# Substitutions in a minibinder against a PduM family protein

The binder covered a mostly helical surface of a PduM family microcompartment protein from Companilactobacillus. This surface ran along the target's N-terminal helix, where aliphatic side chains lie between charged ones, and extended onto two further helical segments.

Target sequence: MINDQEKLIDAVMKVIETRSHNTFKVESTGKVPDAEVFLVNKKTIISSLDLSFVRDLNDFNLKNPWVDWIQKGLSYDAEFEMKLGFSNLQLLPWNLLVRTPFTFYSKDDKLVSAIQRSAITRNDVMFLEPGSYLLKGQHQLITDYAKEELYTRKIETVERIEENVHGNCGW

Starting design, 85 residues: RRKLSKKELKRVKKALREVARMASRFVTVKDVDDLKLFYKYAKEFEKKFGQVVKNHSEDEELKSLFESIESYVKIIKDLIKKYSQ

Predicted structure:
């Protein structure tokens, strides 16, 4: 007869493994899913985000049912990856990249990052994913050594368009 | 009686930390349907993990994490009653 303790441990480990490896994928142009998806999927990938979605998310506008659903997912400790449906990265709100736990991918599936420092050094660039985009704030400086490292790692810099409502953080 | 390996124990603690974080966030939720959904999940979690935690009573972190989950779940039960009127 199999040991009851071994069965208990196996069941516990199976519960842990099932959620942690599951990913839920959804198009932002479709219907908002039920919150139950967060119980069985650690990761959620939302694709085809347009600019209005991104702005509603940045403002935490809960009247947008997608933003409300995402906020619920954070309560379930869900991890979010957001795939943009537009190419113009300079329109991305700064606070989404530096102040939220969301991961953003460009329309061509490259990671989009930002660094909340007044000057971007080579050491800062060493932590960025090669082949990604770096969204640069208007007032940020990039050192000559950082520029060399960006080139070596094939990281494209995109300068952000200034926001006058919440964009006075200097990034 | 089988004890968790060091690797298994680390993973169980990670899972308990995740559920504790969820529970701590749900005490601020006011939507009854959301509270009920999480409560059902959390009670099943308590059932599955309770005996394993009991079998490792010497691990104070494991015990503390599980007790935190139980405490939050009691609060969530009370919130469901409060907001269901």
């Amino acid at each position: 007869m199999i040991n009851d303790q071994e069965k208990l441990i196996d069941a516990v480990m199976k519960v842990i493994e099932t959620r942690s490896h599951n990913t839920f994928k959804v198009e932002s142009t479709g219907k908002v899913p039920d919150a139950e998806v967060f119980l069985v999927n650690k990761k959620t990938i939302i694709s085809s985000l347009d600019l209005s979605f991104v702005r509603d998310l940045n403002d935490f506008n809960l009247k947008n049912p997608w933003v409300d659903w995402i906020q619920k997912g954070l309560s379930y400790d869900a991890e979010f990856e957001m795939k943009l449906g537009f190419s113009n990265l300079q329109l991305l709100p700064w606070n989404l990249l530096v102040r939220t736990p969301f991961t953003f991918y460009s329309k061509d599936d490259k990671l989009v990052s930002a660094i909340q420092r007044s000057a971007i050094t080579r050491n800062d660039v060493m932590f960025l994913e090669p082949g990604s985009y770096l969204l640069k704030g208007q007032h940020q400086l990039i050192t000559d050594y950082a520029k060399e490292e960006l080139y070596t790692r094939k990281i494209e810099t995109v300068e952000r368009i200034e926001e006058n409502v919440h964009g006075n953080c200097g990034w | 009686r089988r004890k968790l390996s060091k690797k298994e124990l680390k993973r169980v603690k990670k899972a308990l930390r995740e559920v504790a974080r969820m529970a701590s966030r749900f005490v601020t939720v006011k939507d009854v349907d959301d509270l009920k959904l999480f409560y059902k999940y959390a009670k099943e979690f308590e059932k599955k993990f309770g005996q394993v935690v009991k079998n490792h009573s010497e691990d104070e972190e494991l015990k503390s994490l599980f007790e935190s989950i139980e405490s939050y779940v009691k609060i969530i039960k009370d919130l469901i009653k409060k907001y269901s009127q």

All structures and outcomes described here were predicted by modelling, and remain plausible but unmeasured. The binder met the target mainly through its first two helices. Each mutant was made from the running best and compared with it, and substitutions were carried forward only where stated.

## K48Y and Q51H

In binder helix 2, Lys48 grazed target Leu8, Val12 and Val15, while Gln51 rested against Leu8. The mutant scored far below the starting design. It could not be placed reliably on the target, so no contacts explained the loss.

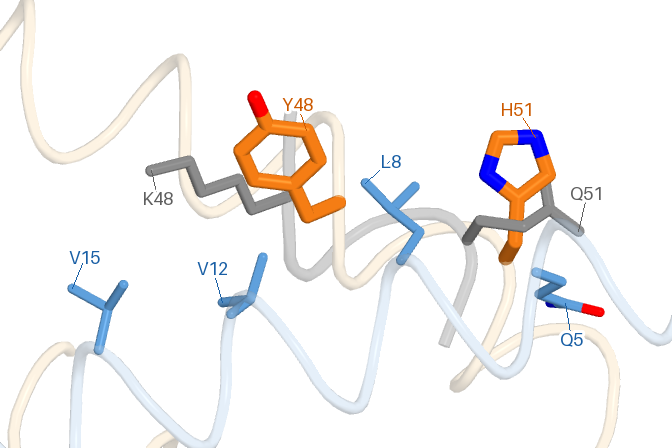
K48Y and Q51H near target Gln5, Leu8, Val12 and Val15, with old side chains gray, new ones orange and target residues blue. Only one of the repeated predictions is pictured each time, with dashes for its possible hydrogen bonds; the text follows the consensus of the predictions, so the two can differ.

## R11E and R25S

In binder helix 1, Arg11 touched target Met13 and paired with Glu17. Binder Arg25 contacted target Ser75, hydrogen-bonded to the Leu74 backbone and formed a salt bridge with Asp77. Replacing both was predicted to worsen binding, and left the pose uncertain. Glu11 may have repelled target Glu17, although that substitution was not tested alone.

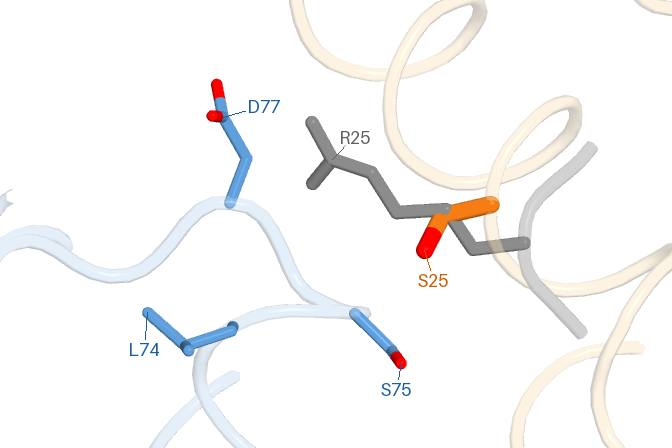
R25S beside target Leu74, Ser75 and Asp77.

## R25N

This mutant changed only binder Arg25, the partner of target Leu74, Ser75 and Asp77. It scored above the starting design and became the running best. Asn25 gave up the salt bridge, but lay against Ser75 and hydrogen-bonded to its backbone. A short amide probably suited this helix end better than a long, flexible arginine.

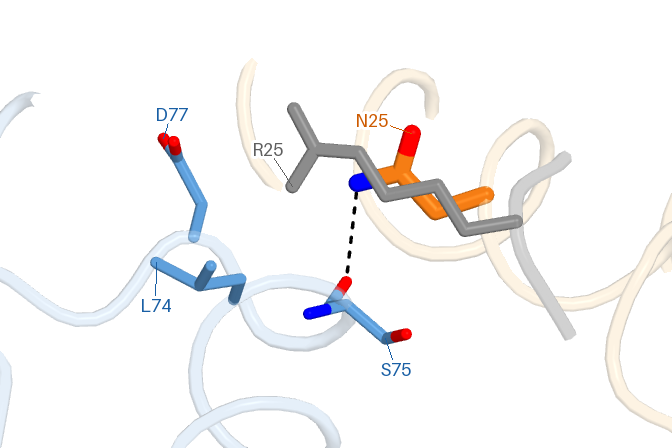
R25N beside target Leu74, Ser75 and Asp77.

## D34N and L37F

Early in binder helix 2, Asp34 formed a salt bridge with target Lys72, and Leu37 sat against target Ala35, Glu36 and Leu39. The mutant was predicted to bind far worse. No dependable pose emerged. A phenyl ring may have crowded the leucine's site, but the two effects were not separated.

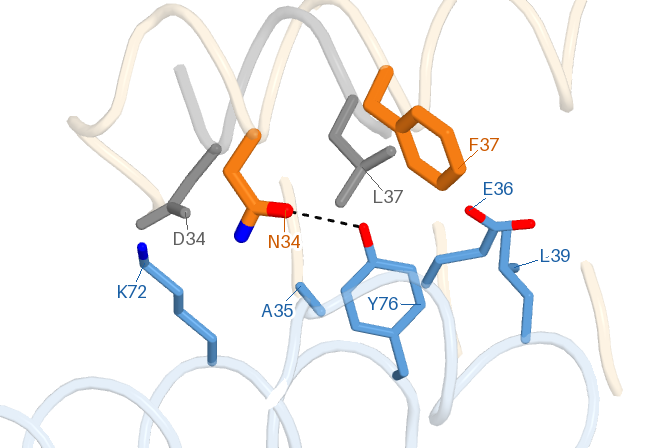
L37F and D34N with target Ala35, Glu36, Leu39, Lys72 and Tyr76.

## R2Y and D34I

Arg2, in the binder's N-terminal loop, touched target Ile9, while binder Asp34 paired with target Lys72. This mutant scored far below the running best, and its placement was unresolved. Isoleucine offers no polar partner for a lysine, which may have contributed.

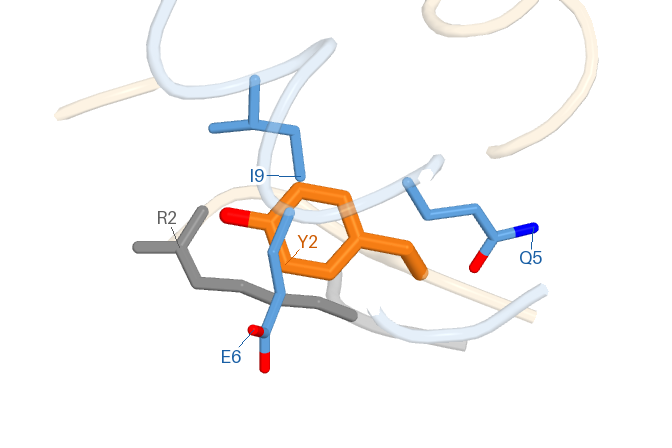
R2Y overlaid on the earlier design's pose, near target Gln5, Glu6 and Ile9.

## A15Q and K48Y

Ala15, in binder helix 1, lay against target Ile16, and binder Lys48 skimmed target Leu8, Val12 and Val15. Predicted binding was worse after the two substitutions. Gln15 still met Ile16, and Tyr48 settled against Leu8 and Val12, so the contacts offered no clear cause.

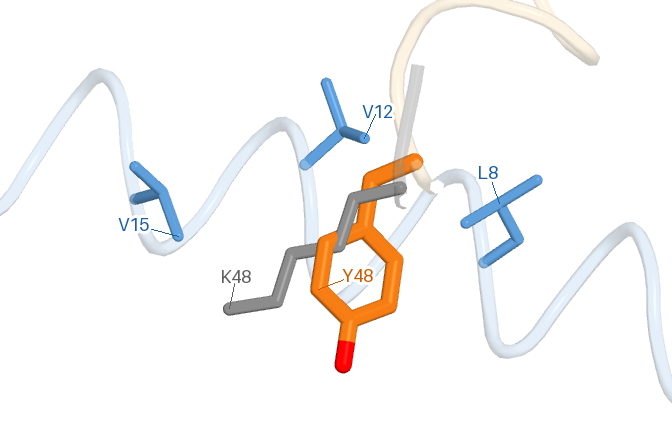
K48Y with target Leu8, Val12 and Val15.

## A15V and K48Y

Here valine replaced binder Ala15 opposite target Ile16, and tyrosine again replaced the loosely engaged Lys48. The mutant scored below the running best. Val15 kept the Ile16 contact and Tyr48 met target Leu8 and Val12, but binder Arg2 left target Ile9. Extra bulk at either position may have shifted how the helices sat.

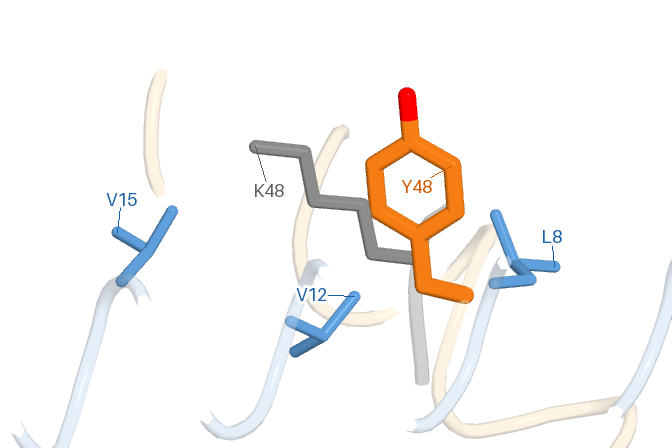
K48Y facing target Leu8, Val12 and Val15.

## R1G and E18W

The binder's terminal Arg1 touched target Gln5, and Glu18 in helix 1 only brushed target Arg19. The mutant scored far below the running best and had no well-defined pose. A large indole may have fitted poorly at this polar edge, though glycine also removed a contacting side chain.

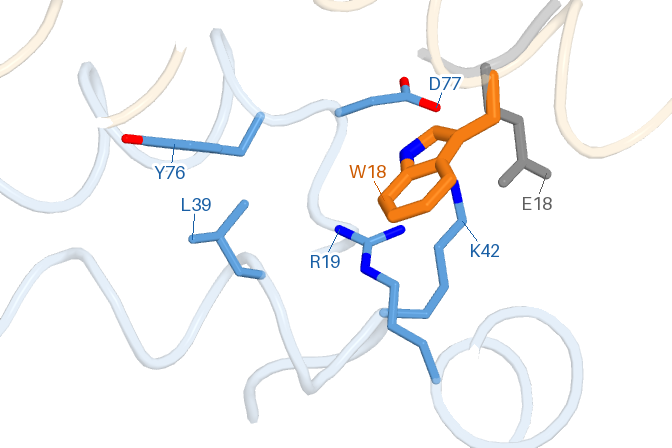
E18W with target Arg19, Leu39, Lys42, Tyr76 and Asp77.

## F38Y and Y41V

Two aromatic residues of binder helix 2 were changed: Phe38, against target Tyr76, and Tyr41, against target Leu39. Binding was predicted to be far worse, and the complex could not be modelled with confidence. Valine may have fallen short of Leu39, or the added hydroxyl at position 38 may have been hard to bury.

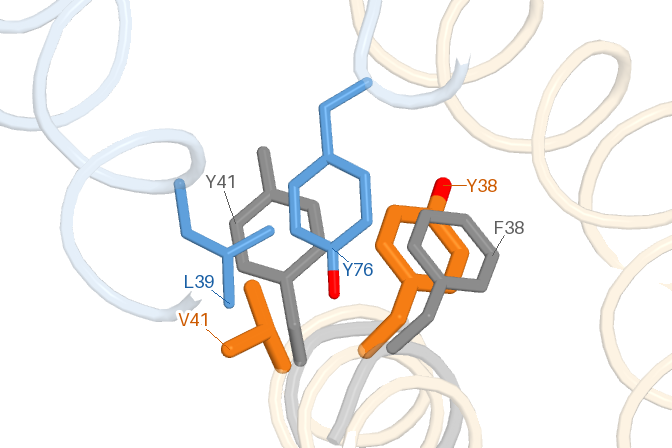
Y41V and F38Y beside target Leu39 and Tyr76.

## D34S

Serine replaced binder Asp34, which lay against target Lys72 and paired with its charge. This single mutant scored below the running best. Ser34 made only glancing contact with target Lys72 and Tyr76, suggesting that it was too short to offer anything in place of the salt bridge.

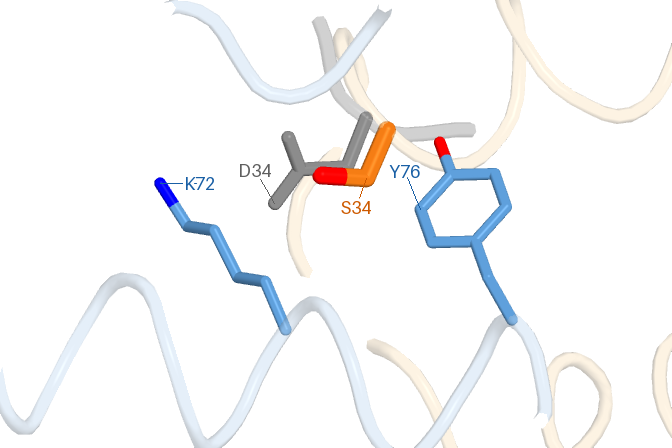
D34S near target Lys72 and Tyr76.

## R1M and D34N

Binder Arg1 had contacted target Gln5, and Asp34 had paired with target Lys72. The mutant was predicted to bind better, and both substitutions joined R25N in the running best. Met1 stayed on Gln5, while Asn34 remained against Lys72 and hydrogen-bonded to target Tyr76. Binder Asp31 took over the Lys72 salt bridge, although Arg21 lost its packing against target Asp77. The gain plausibly came from adding a hydrogen bond while keeping the lysine paired, but Met1 may have shared in it.

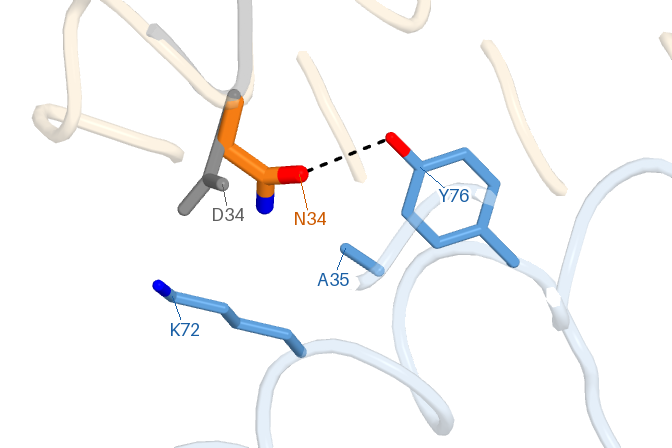
D34N with target Ala35, Lys72 and Tyr76.

## A15F and Y41V

This mutant enlarged binder Ala15, next to target Ile16, and shortened Tyr41, next to target Leu39. It scored far below the running best, with no trustworthy placement. Crowding at Ile16 and lost coverage of Leu39 were both consistent with earlier mutants.

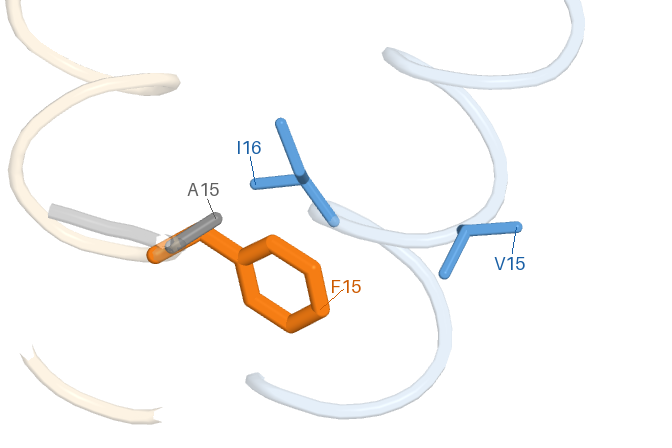
A15F beside target Val15 and Ile16.

## E8K and K48V

Glu8, in binder helix 1, rested on target Met13, and binder Lys48 scarcely reached target Leu8, Val12 and Val15. The mutant scored above the running best, and both substitutions were carried forward. Lys8 kept the Met13 contact and formed a salt bridge with target Asp10, while Val48 nestled against Leu8, Ile9 and Val12.

Elsewhere, binder Glu18 gained a hydrogen bond to target Ser20, and binder Phe45 and Phe49 reached target Ile16 and Ile9, respectively. Binder Arg2 and Leu4 lost their packing against Ile9, as did Arg2 against Glu6. Better charge matching and a compact hydrophobic side chain may together have reseated the binder along the target helix.

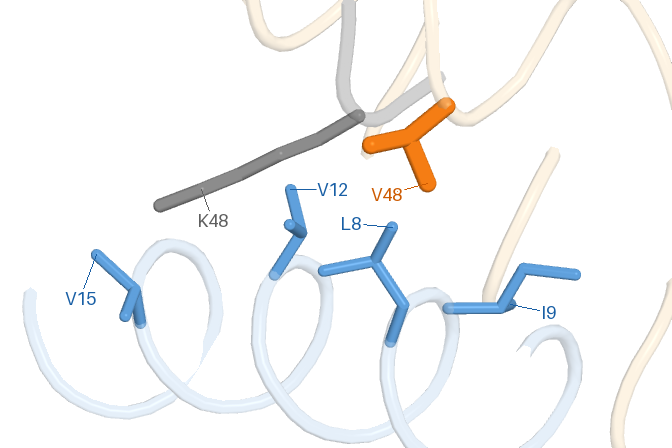
K48V facing target Leu8, Ile9, Val12 and Val15.

## Y41M and F49L

In binder helix 2, Tyr41 covered target Leu39, and Phe49 spanned target Ile9, Val12 and Met13. The mutant scored about level with the running best and was not retained. Met41 still met Leu39, and Leu49 kept Ile9 and Val12. Binder Val19 gained contact with target Ile16, while Lys8 lost Met13. Sizeable nonaromatic hydrophobic residues therefore appeared adequate here.

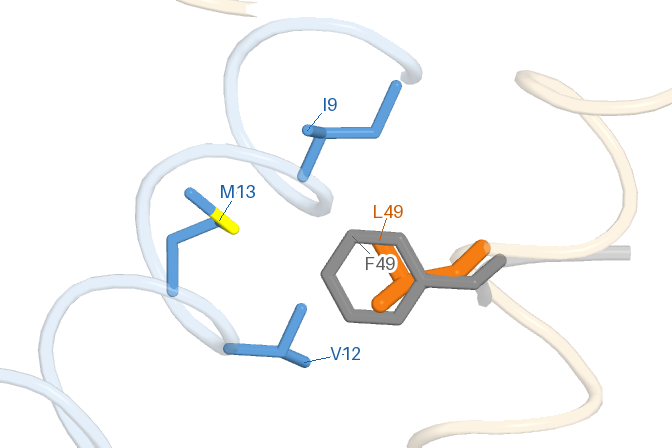
F49L with target Ile9, Val12 and Met13.

## E18D and R21K

In binder helix 1, Glu18 hydrogen-bonded to target Ser20, and Arg21 paired with target Asp77. Predicted binding was essentially unchanged, and the running best stood. Lys21 preserved the salt bridge, whereas Asp18 lost the hydrogen bond and merely grazed target Ile16. The Ser20 bond probably contributed little.

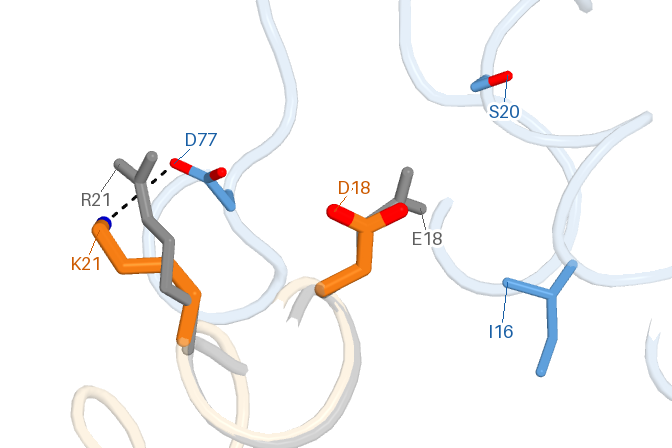
R21K and E18D near target Ile16, Ser20 and Asp77.

## R21K and N34L

Binder Arg21 formed a salt bridge with target Asp77, while Asn34 touched target Lys72 and Tyr76 and hydrogen-bonded to the latter. The mutant was predicted to bind worse. Both new residues kept their neighbours but lost the polar bonds, and binder Leu37 left target Ala35. Because R21K had been tolerated alongside E18D, losing the amide was the likelier cause.

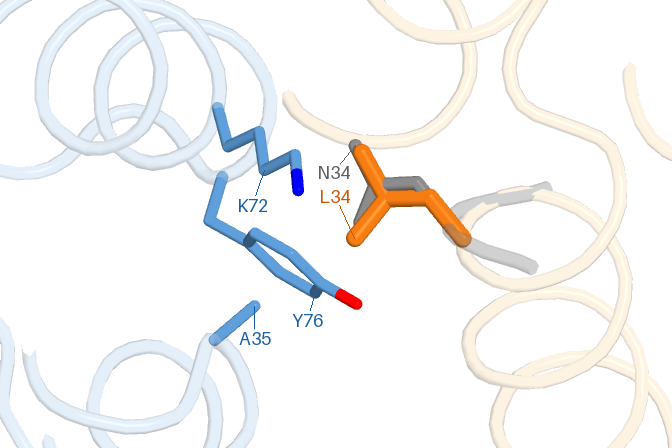
N34L with target Ala35, Lys72 and Tyr76.

## D31T and V48L

Asp31, in the loop between binder helices 1 and 2, paired with target Lys72, and binder Val48 fitted against target Leu8, Ile9 and Val12. The mutant scored far below the running best. Its pose was uncertain, but either the lost negative charge or the longer side chain at position 48 could have been responsible.

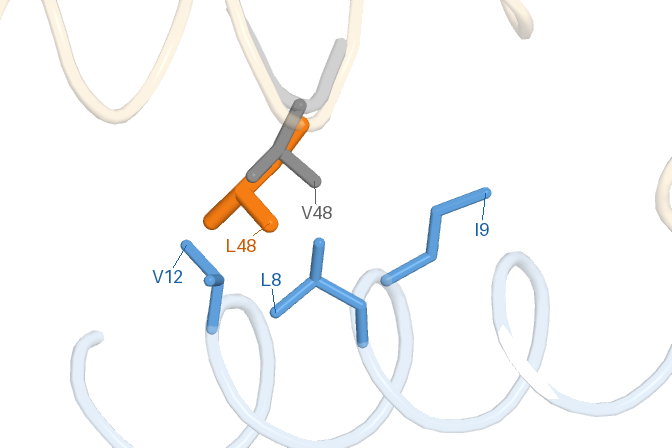
V48L overlaid on the earlier design's pose, near target Leu8, Ile9 and Val12.

## N25S and F26V

Binder Asn25 hydrogen-bonded to the backbone of target Leu74 and Ser75, and neighbouring Phe26 lay across Ser75 and Tyr76. Shortening both was predicted to make binding far worse. Ser25 kept only the Ser75 bond, while Val26 still touched Ser75 and Tyr76. Binder Asn34 gained a hydrogen bond to Ser75, but Ala15 and Glu18 lost target Ile16 and Ser20, respectively. The smaller side chains may have let helix 1 shift.

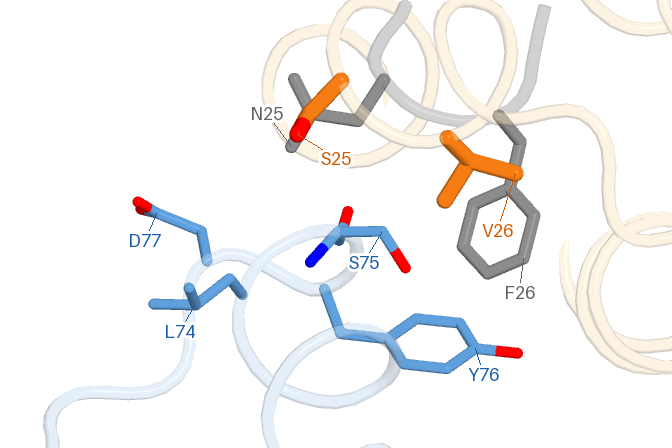
N25S and F26V beside target Leu74, Ser75, Tyr76 and Asp77.

## R1M, E8K, R25N, D34N and K48V together

The best design overall carried these five substitutions. It scored far above the starting design, and its interface was predicted with confidence.

Final sequence: MRKLSKKKLKRVKKALREVARMASNFVTVKDVDNLKLFYKYAKEFEKVFGQVVKNHSEDEELKSLFESIESYVKIIKDLIKKYSQ

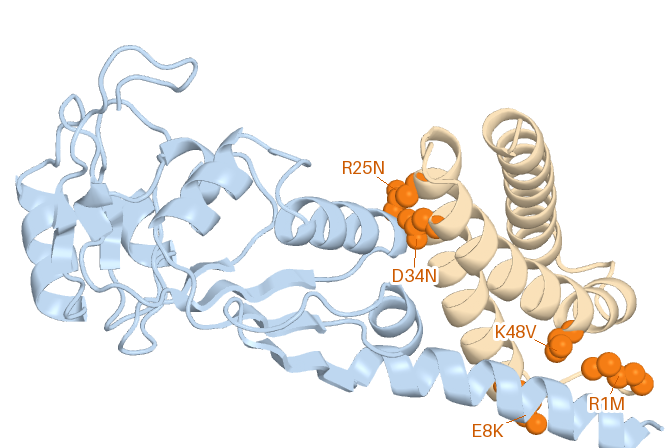
The whole final complex, with the target pale blue, the binder pale orange and side chains that differ from the start as orange spheres.

## What the predictions favored

Along the target's N-terminal helix, the predictions favored a hydrophobic binder face over Leu8, Ile9, Val12, Met13 and Ile16. This face combined small Ala15 and compact Val48 with Phe45 and a phenylalanine or leucine at position 49. Beside it, binder Lys8 and Arg11 matched target Asp10 and Glu17.

Around target Lys72 to Asp77, they favored asparagines at binder positions 25 and 34, an acid at 31, a base at 21, and phenylalanines at 26 and 38 against target Tyr76. Binder Leu37 and a tyrosine or methionine at 41 covered target Leu39.

Changes to avoid included enlarging binder Ala15, Leu37 or Val48, reversing the charge at 11, removing the acid at 31, placing valine at 26 or 41, and using serine or an aliphatic residue at 34. Only R25N and D34S were tested alone, so the other preferences were inferred from paired substitutions and modelled contacts.